A binder for this site has to satisfy two kinds of chemistry at once. The target, a bacterial DUF1905 domain-containing protein, presents aromatic rings and other apolar side chains close to several lysines and an arginine. Apolar groups are best buried against apolar groups, whereas the basic side chains favor acidic or polar partners, so neighboring binder positions face quite different demands.

The target sequence is: MLRYEMRAEIWVYPGKGGWHFVTLPVEFAARIKAAMAGLARPWGSLGITAAIGKTKWQTSLFPDKASGSLLLPVKASVRQREGLKAGDSPTLTIEVEL

The starting binder is an antibody Fv, its two chains called VH and VL here and numbered sequentially from the first residue of each: VH: QVQLVQSGAEVKKPGSSVKVSCKASGGSISTYAVSWVRQAPGQGLEWMGWIIPISGMKNYAQKFQGRVIITADESSNTAYMELNSLKSEDTAVYYCAKEVSYYTSSGRPTSIDALAIWGQGTMVTVSS VL: DIVLTQTPLSLPVSLGDQASISCRSSQSIDPNLDDTFLHWYLQKPGQSPKLLIYKFSNRFSGVPDRFSGSGSGTDFTLKISRVEAEDLGVYFCSQSDLEDGITFGAGTKLELK

Here is the predicted structure of the unmutated complex.
Amino acid sequence: MLRYEMRAEIWVYPGKGGWHFVTLPVEFAARIKAAMAGLARPWGSLGITAAIGKTKWQTSLFPDKASGSLLLPVKASVRQREGLKAGDSPTLTIEVEL
Amino acid sequence: QVQLVQSGAEVKKPGSSVKVSCKASGGSISTYAVSWVRQAPGQGLEWMGWIIPISGMKNYAQKFQGRVIITADESSNTAYMELNSLKSEDTAVYYCAKEVSYYTSSGRPTSIDALAIWGQGTMVTVSS
Amino acid sequence: DIVLTQTPLSLPVSLGDQASISCRSSQSIDPNLDDTFLHWYLQKPGQSPKLLIYKFSNRFSGVPDRFSGSGSGTDFTLKISRVEAEDLGVYFCSQSDLEDGITFGAGTKLELK
């Protein structure tokens, strides 16, 4: 179990509906990638629990060429419950089950 | 108008691999998702995965994790699907299909999140 | 995973009839959120599928206004107000989600009596 706490800006992905993401800090992404390499697992098999404020949810991480990092989706239901929009920089916790 | 043209039919033996190409014309493949969907004879539609070529972001259906590789080459405006360790139950028509955009009231383009443009299909037959 | 159950599996009609095709999802889909969407496709014999309705009720470009989509929660419906010969084929409902991917119903064959 890897656990990270971070503050990251929510932004809108232009190529896939109104999807909102945060970009993980590159150093956190590198630690997750290193852990994944040791397990030889595909990205879709990674169990991710994210939390913002009082809301906790299961999600995935997506590799991103442009940033060299990982993207975490922030679903509309989460944004609605926490009063979040693009441009906000909430504190979020990520728990990675390896 | 965007059109998707796929590579020709293939006959394969069990245990081999197939790679199907999907070339776009009349528009770029880069910005919106390209999915691969298959249809076994007399059966329904089964999604395999998608890629957004400009970002490299991709997602595979759990059933195909570890066997499917979806890629794109923006310079040739072509997407690819490779399926490894073929079995007779992989006999199907394989389609590529592409999402398109609409403009919101803010004037920004956004995806319709549906498969708007389909290739003609590629029959892959796996027989021993 | 979401399972989509279509009924009926076969729908015999006469030209000019109204037709109604049901799609039930195993999980509730909220049309007011931008997370998960429901779509409808038509596959005519020997052809690739084509998009009819995206995001619950929006007709895609070139789709006649005799097609309409509706529903919420677990129950979704495609209606054809006056069936024409060009409408015959297999209709698929589909759910899309960025993380979970795409699911299709088993299809409903619209055919002449």

All structures and outcomes below are computed, not measured; they are what a structure prediction model expects, and real binding may differ.

In the starting model, VH Trp50 and Met57 and VL Leu98 lie against the target's Phe62, with Met57 and Leu98 also reaching target Phe21. VH Glu99 and Asp113 form salt bridges with target Lys16. In VL, Asp34 pairs with target Arg79 and Glu99 with target Lys75. Each step below substitutes residues in the template, meaning the best design so far, and a substitution is carried forward only if the template changes.

### Step 1: VH Ile54Thr and VH Pro109Ser

For VH Ile54Thr in CDR-H2 combined with VH Pro109Ser in CDR-H3, the model expects binding to rise, and the pair enters the template. Neither position has more than a marginal contact, before or after: residue 54 stays at the fringe of target Lys65, while residue 109 moves from the edge of target Pro14 to the edge of target Gly15. Elsewhere, VH Trp50 gains packing on target Trp19 and VL Asp34 on target Gly18, while VH Ser55, VL Asp35 and VL Glu99 each give up a packing contact. Both substitutions exchange an apolar side chain for a small polar one, which may suit a solvent-exposed rim, but the contacts do not establish this or show which of the two matters.

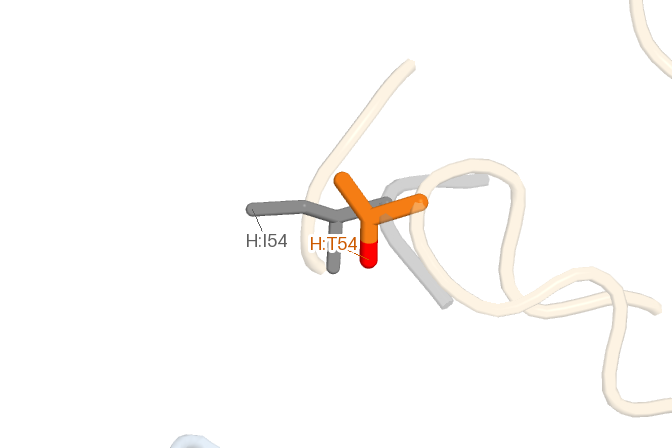
Close-up of VH Ile54Thr, with the old side chain in gray and the new one in orange; no target residue, which would be blue, is close enough to be drawn. In every panel, a dashed line is a polar contact in that particular model; the description keeps to bonds found in a majority of the models.

### Step 2: VH Ser55Arg and VL Leu98Ser

With VH Ser55Arg in CDR-H2 and VL Leu98Ser in CDR-L3, the overall complex is predicted to be far more loosely bound, and the template stays as it was. In the template, VH Ser55 hydrogen-bonds to target Tyr13 and also shares a backbone-to-backbone hydrogen bond with target Lys65. VL Leu98 packs against target Trp19 and Phe21. The model does not settle on a placement for the variant, so its new contacts cannot be read. Arginine is large and positively charged, and target Lys65 is close by; serine is too small and polar to replace leucine's apolar surface. Either change could be harmful, and this step cannot separate them.

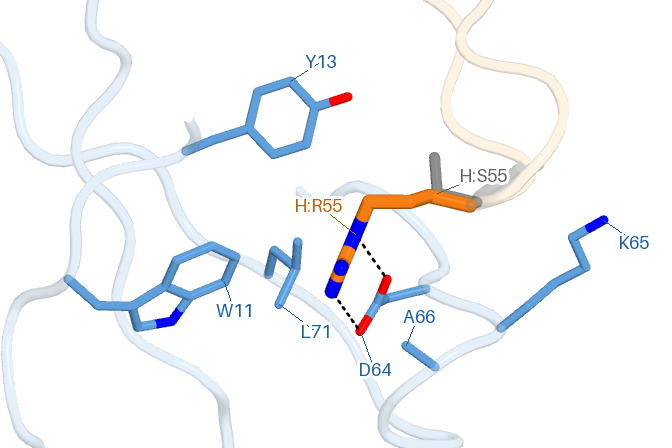
Close-up of VH Ser55Arg, with target residues Trp11, Tyr13, Asp64, Lys65, Ala66 and Leu71.

### Step 3: VH Ser55Ile

Once VH Ser55Ile is in the sequence, affinity is predicted to be lower, so the template keeps serine. This substitution tests position 55 alone, with an apolar side chain and no added charge. Isoleucine keeps the backbone-to-backbone hydrogen bond with target Lys65 and packs on target Tyr13, but the hydrogen bond that serine makes to Tyr13 is gone. The binder also shifts on the target: VH Trp50 loses target Trp19, VH Met57 loses Tyr13, and VH Thr110 loses its hydrogen bond to the backbone of target Gly17. A likely reason is that isoleucine is bulkier than serine and cannot hydrogen-bond through its side chain.

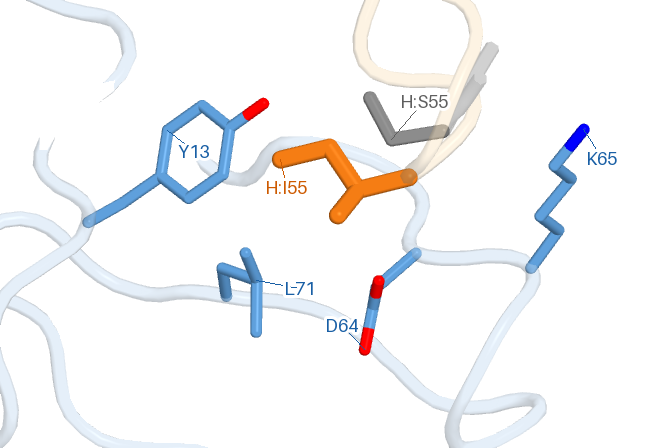
Close-up of VH Ser55Ile, with target residues Tyr13, Asp64, Lys65 and Leu71.

### Step 4: VL Asp35Asn

Binding by the VL Asp35Asn variant is predicted to trail that of the template, which therefore retains aspartate. This CDR-L1 residue packs on target Ala76, and its side chain hydrogen-bonds to that residue's backbone. Asparagine has nearly the same size but no negative charge. In its model the Ala76 contacts disappear; residue 35 instead packs on target Trp19 and Lys75 and makes a hydrogen bond to Trp19 through its own backbone. VH Glu74 gains a salt bridge with target Lys65, yet VH Trp50, VH Thr110 and VL Asp34 lose contacts with target Trp19, Gly17 and Gly18 respectively. The missing charge probably weakens the original arrangement, and the new contacts do not appear to make up for it.

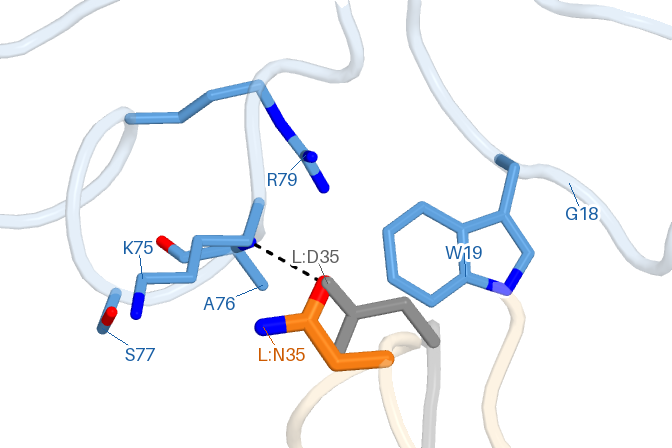
Close-up of VL Asp35Asn, with target residues Gly18, Trp19, Lys75, Ala76, Ser77 and Arg79.

### Step 5: VL Leu98Asp

For VL Leu98Asp, the model expects binding to fall sharply, and the template is unchanged. Here CDR-L3 position 98 is altered by itself. Leucine packs on target Trp19 and Phe21, two aromatic residues that offer it an apolar surface. No dependable placement emerges for the aspartate variant, so there are no replacement contacts to compare. The probable cause is the burial of a charged carboxylate where an apolar side chain had been. Serine at this position also accompanied a large predicted loss in step 2, though together with another substitution.

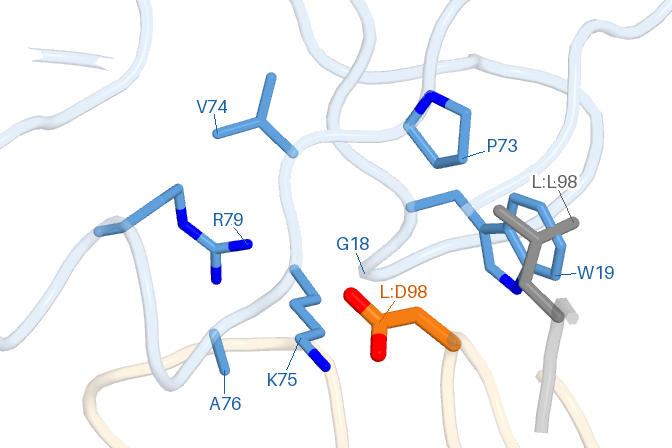
Close-up of VL Leu98Asp, with target residues Gly18, Trp19, Pro73, Val74, Lys75, Ala76 and Arg79.

### Step 6: VH Met57Val

With VH Met57Val, the overall complex seems more loosely bound in the model, and methionine stays in the template. Met57, in CDR-H2, packs on four target residues: Tyr13, Trp19, Phe21 and Phe62. Valine is also apolar but shorter, and it keeps only Tyr13 and Phe62. New packing appears elsewhere, from VH Ser55 on target Tyr13, VH Glu99 on Lys16 and VL Asp35 on Lys75, without restoring the predicted affinity. The inference is one of size: valine suits the apolar surroundings but does not extend far enough to cover all of them.

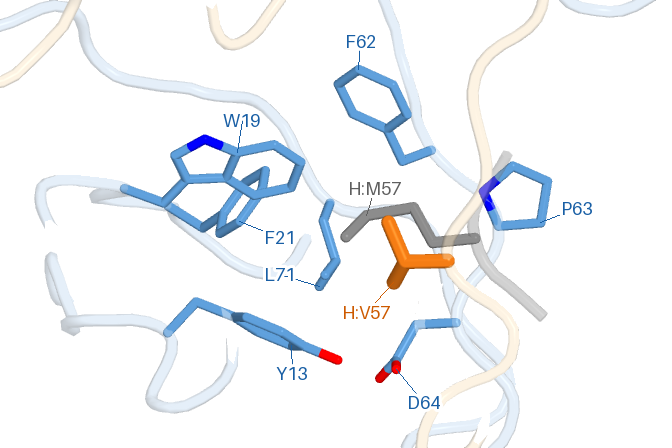
Close-up of VH Met57Val, with target residues Tyr13, Trp19, Phe21, Phe62, Pro63, Asp64 and Leu71.

### Step 7: VH Ile112Leu

Once VH Ile112Leu is in the sequence, affinity is predicted to be higher, and leucine enters the template. Position 112 lies in CDR-H3, between Ser111 and the acidic Asp113, but neither isoleucine nor leucine makes a steady contact with the target. The two side chains are equally apolar and differ only in shape. The contacts do not explain the gain.

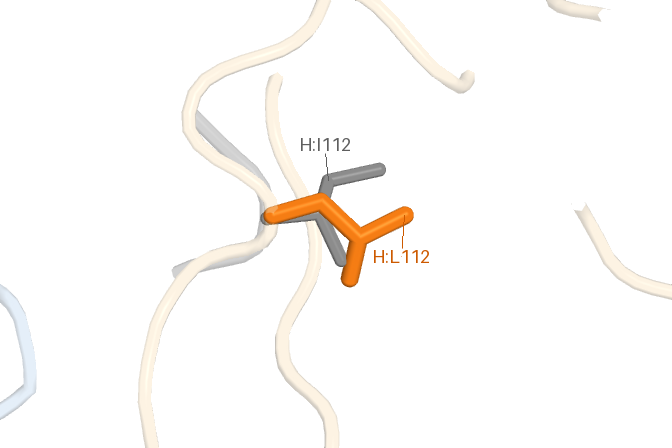
Close-up of VH Ile112Leu, with no target residue close enough to be drawn.

### Step 8: VH Thr110Asp and VL Asp34Tyr

Binding by the variant carrying VH Thr110Asp in CDR-H3 and VL Asp34Tyr in CDR-L1 is predicted to trail far behind that of the template, which is retained. At VH 110, threonine and aspartate both hydrogen-bond to the backbone of target Gly17, so that contact survives. At VL 34, aspartate packs on target Gly18 and forms a salt bridge with target Arg79; tyrosine only grazes Gly17, Gly18 and Trp19. VL Asp35 takes up a salt bridge with Arg79, and VL Leu98 gains packing on target Pro73, but neither rescues the prediction. Replacing a small acid with a large, uncharged ring is a plausible source of trouble, although the paired design leaves the blame unassigned.

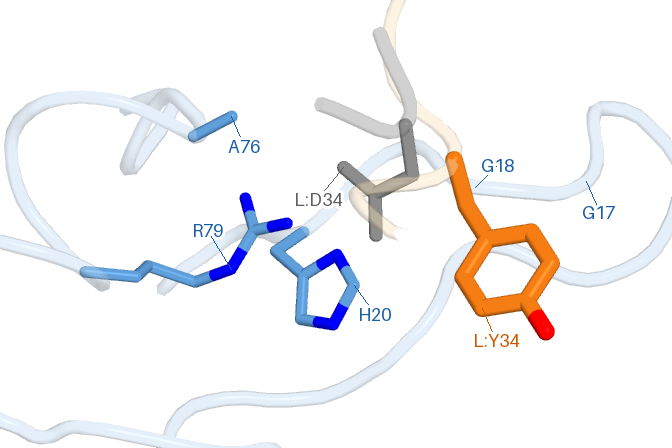
Close-up of VL Asp34Tyr, with target residues Gly17, Gly18, His20, Ala76 and Arg79.

### Step 9: VH Pro53Glu and VH Asp113Lys

For VH Pro53Glu in CDR-H2 combined with VH Asp113Lys in CDR-H3, the model expects a steep fall in binding, and neither substitution is kept. In the template, Pro53 makes a hydrogen bond to target Lys65 through its backbone, while Asp113 forms a salt bridge with target Lys16. The variant has no reliable modelled placement. Lysine at 113 would put a positive charge where an acid had faced Lys16, so repulsion is a reasonable inference. The share due to Pro53Glu remains unknown.

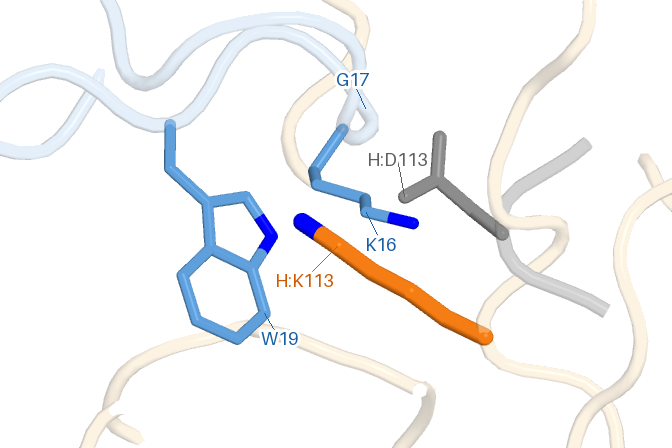
Close-up of VH Asp113Lys, with target residues Lys16, Gly17 and Trp19.

### Step 10: VH Ala33Ile, VH Tyr103Arg and VL Asp97Ser

With VH Ala33Ile in CDR-H1, VH Tyr103Arg in CDR-H3 and VL Asp97Ser in CDR-L3, the overall complex is predicted to be more tightly bound, and all three enter the template. Only position 33 gains a direct contact: alanine has no steady one, whereas isoleucine packs on target Trp19. Positions 103 and 97 lack steady target contacts before and after. VL Leu98 also gains packing on target Pro73, while VL Glu99 loses its hydrogen bond to the backbone of target Ser60. Added apolar surface against Trp19 is an attractive explanation, but the three substitutions are never separated, so the gain belongs to the set.

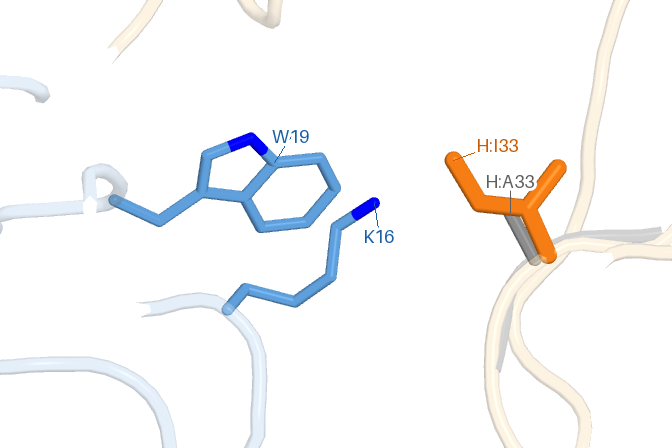
Close-up of VH Ala33Ile, with target residues Lys16 and Trp19.

### Step 11: VH Gly56Ser

Once VH Gly56Ser is in the sequence, affinity is predicted to be essentially unchanged, and the template keeps glycine. Position 56, in CDR-H2, sits at the margin of target Lys65, and both residues make only slight contact there. Serine's small polar side chain apparently adds nothing that the model treats as important.

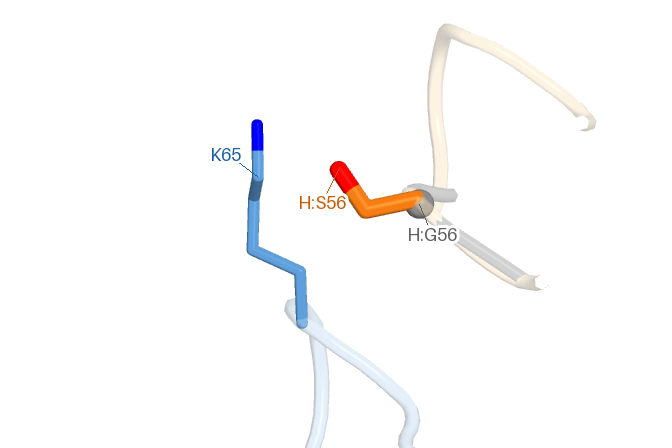
Close-up of VH Gly56Ser, with target residue Lys65.

### Step 12: VH Asp113Gln and VL Asp35Leu

Binding by the variant with VH Asp113Gln in CDR-H3 and VL Asp35Leu in CDR-L1 is predicted to fall well short of the template's, so both aspartates remain. VH Asp113 forms the salt bridge with target Lys16. VL Asp35 packs on target Gly18 and Ala76 and hydrogen-bonds to the Ala76 backbone through its side chain. No trustworthy arrangement is obtained for the variant. Glutamine is polar but uncharged and cannot form the salt bridge; leucine can neither carry the charge nor make the hydrogen bond. Both losses may contribute, in proportions this step cannot reveal.

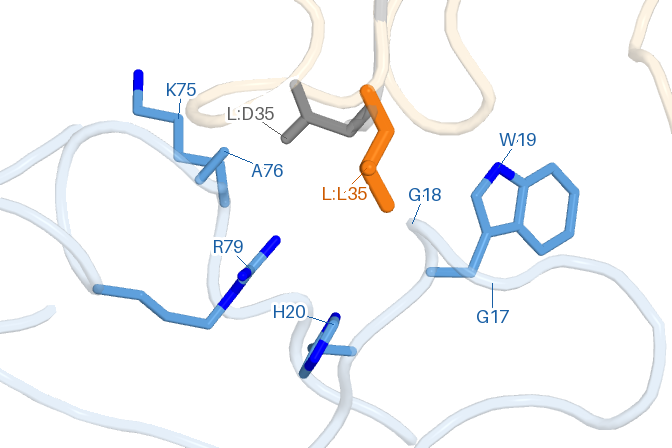
Close-up of VL Asp35Leu, with the variant laid onto the earlier design's pose and target residues Gly17, Gly18, Trp19, His20, Lys75, Ala76 and Arg79.

### Step 13: VH Tyr32Asn and VH Thr54Ile

For VH Tyr32Asn in CDR-H1 combined with VH Thr54Ile in CDR-H2, the model expects binding to hold about level, and the template is not replaced. Tyr32 packs on target Gly15 and Lys16, whereas asparagine has no steady target contact. At position 54, which here returns to the starting residue, both side chains remain at the edge of target Lys65. The tyrosine's packing may therefore contribute little, although a small loss at one position could be masked by a small gain at the other.

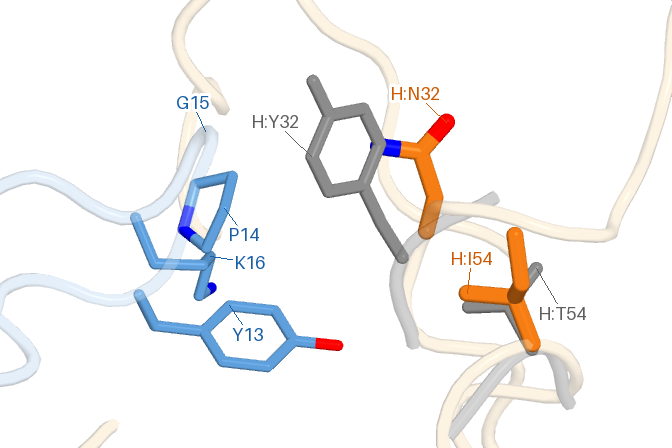
Close-up of VH Tyr32Asn and VH Thr54Ile, with target residues Tyr13, Pro14, Gly15 and Lys16.

### Step 14: VH Gly56Asp and VL Asp34Asn

With VH Gly56Asp in CDR-H2 and VL Asp34Asn in CDR-L1, the overall complex seems about as tightly bound in the model, and the template stands. VH residue 56 moves from the margin of target Lys65 to that of target Pro63. VL Asn34 loses the salt bridge with target Arg79 and only skims Gly17 and Gly18. VL Asp35 and Glu99 also lose contacts, with target Gly18 and Ala76 and with target Thr59. That so many losses leave the prediction level is not explained by the contacts. It does suggest that losing the Arg79 salt bridge is not enough to account for the large drop in step 8, where tyrosine's bulk may matter more.

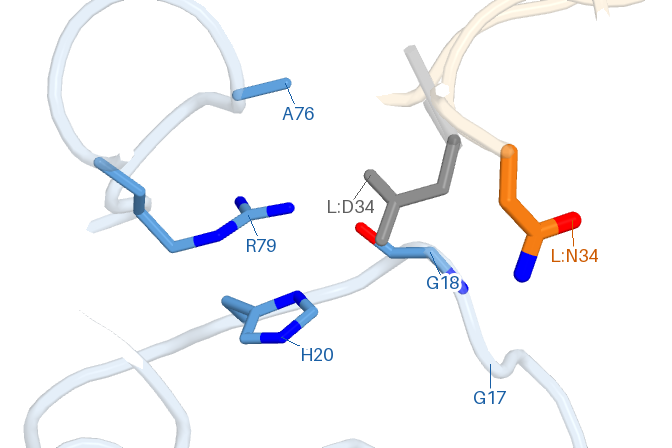
Close-up of VL Asp34Asn, with target residues Gly17, Gly18, His20, Ala76 and Arg79.

### Step 15: VH Thr110Asp

Once VH Thr110Asp is in the sequence by itself, affinity is predicted to be about the same, and threonine stays. In the current template, Thr110 lies at the edge of target Gly15; aspartate sits near Gly15 and Gly17, again with only light contact. The added charge finds no clear partner. This result makes VL Asp34Tyr the likelier source of the loss in step 8, with the caution that the template has changed since then.

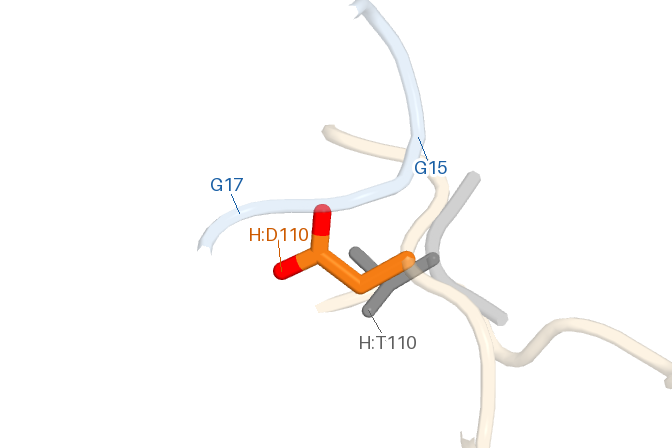
Close-up of VH Thr110Asp, with target residues Gly15 and Gly17.

### What this site asks of a binder

The best design is the template set in step 10. It carries VH Ala33Ile, Ile54Thr, Tyr103Arg, Pro109Ser and Ile112Leu, together with VL Asp97Ser, and its predicted affinity is far higher than that of the starting binder: VH: QVQLVQSGAEVKKPGSSVKVSCKASGGSISTYIVSWVRQAPGQGLEWMGWIIPTSGMKNYAQKFQGRVIITADESSNTAYMELNSLKSEDTAVYYCAKEVSYRTSSGRSTSLDALAIWGQGTMVTVSS VL: DIVLTQTPLSLPVSLGDQASISCRSSQSIDPNLDDTFLHWYLQKPGQSPKLLIYKFSNRFSGVPDRFSGSGSGTDFTLKISRVEAEDLGVYFCSQSSLEDGITFGAGTKLELK

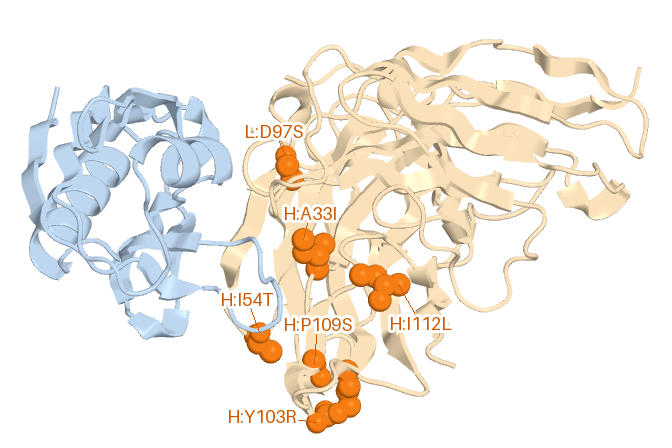
The whole final complex, with the target in pale blue, the binder in pale orange, and the side chains that differ from the start shown as orange spheres.

The predictions favor an apolar center. VL Leu98 covers target Trp19, Phe21, Phe62 and Pro73, and aspartate there is expected to be very costly. VH Met57 spans target Tyr13, Phe21 and Phe62, where the shorter valine is predicted to be weaker. VH Trp50, Ile52 and Ile33 add to this surface, but the first two are never varied, and the benefit of Ile33 is not isolated from its companions.

Around that center, the predictions favor acids facing the basic residues. VH Asp113 and Glu99 both pair with target Lys16. Lysine or glutamine at 113 accompanies a large predicted loss, each time alongside another substitution, while Glu99 is untested. VL Asp35 appears to need its carboxylate, since even the close mimic asparagine is predicted to bind less well. VL Asp34 is more forgiving: asparagine appears tolerable in combination, whereas tyrosine is best avoided.

VH Ser55 is best kept small and able to hydrogen-bond to target Tyr13; isoleucine is predicted to be worse, and arginine appears in a much weaker pair. At the rim, VH 54, 56 and 110 tolerate the changes tried with little predicted effect, though some were tested only in pairs. Finally, the gain from VH Ile112Leu shows that a residue without steady target contact can still matter in the model, for reasons the contacts leave open.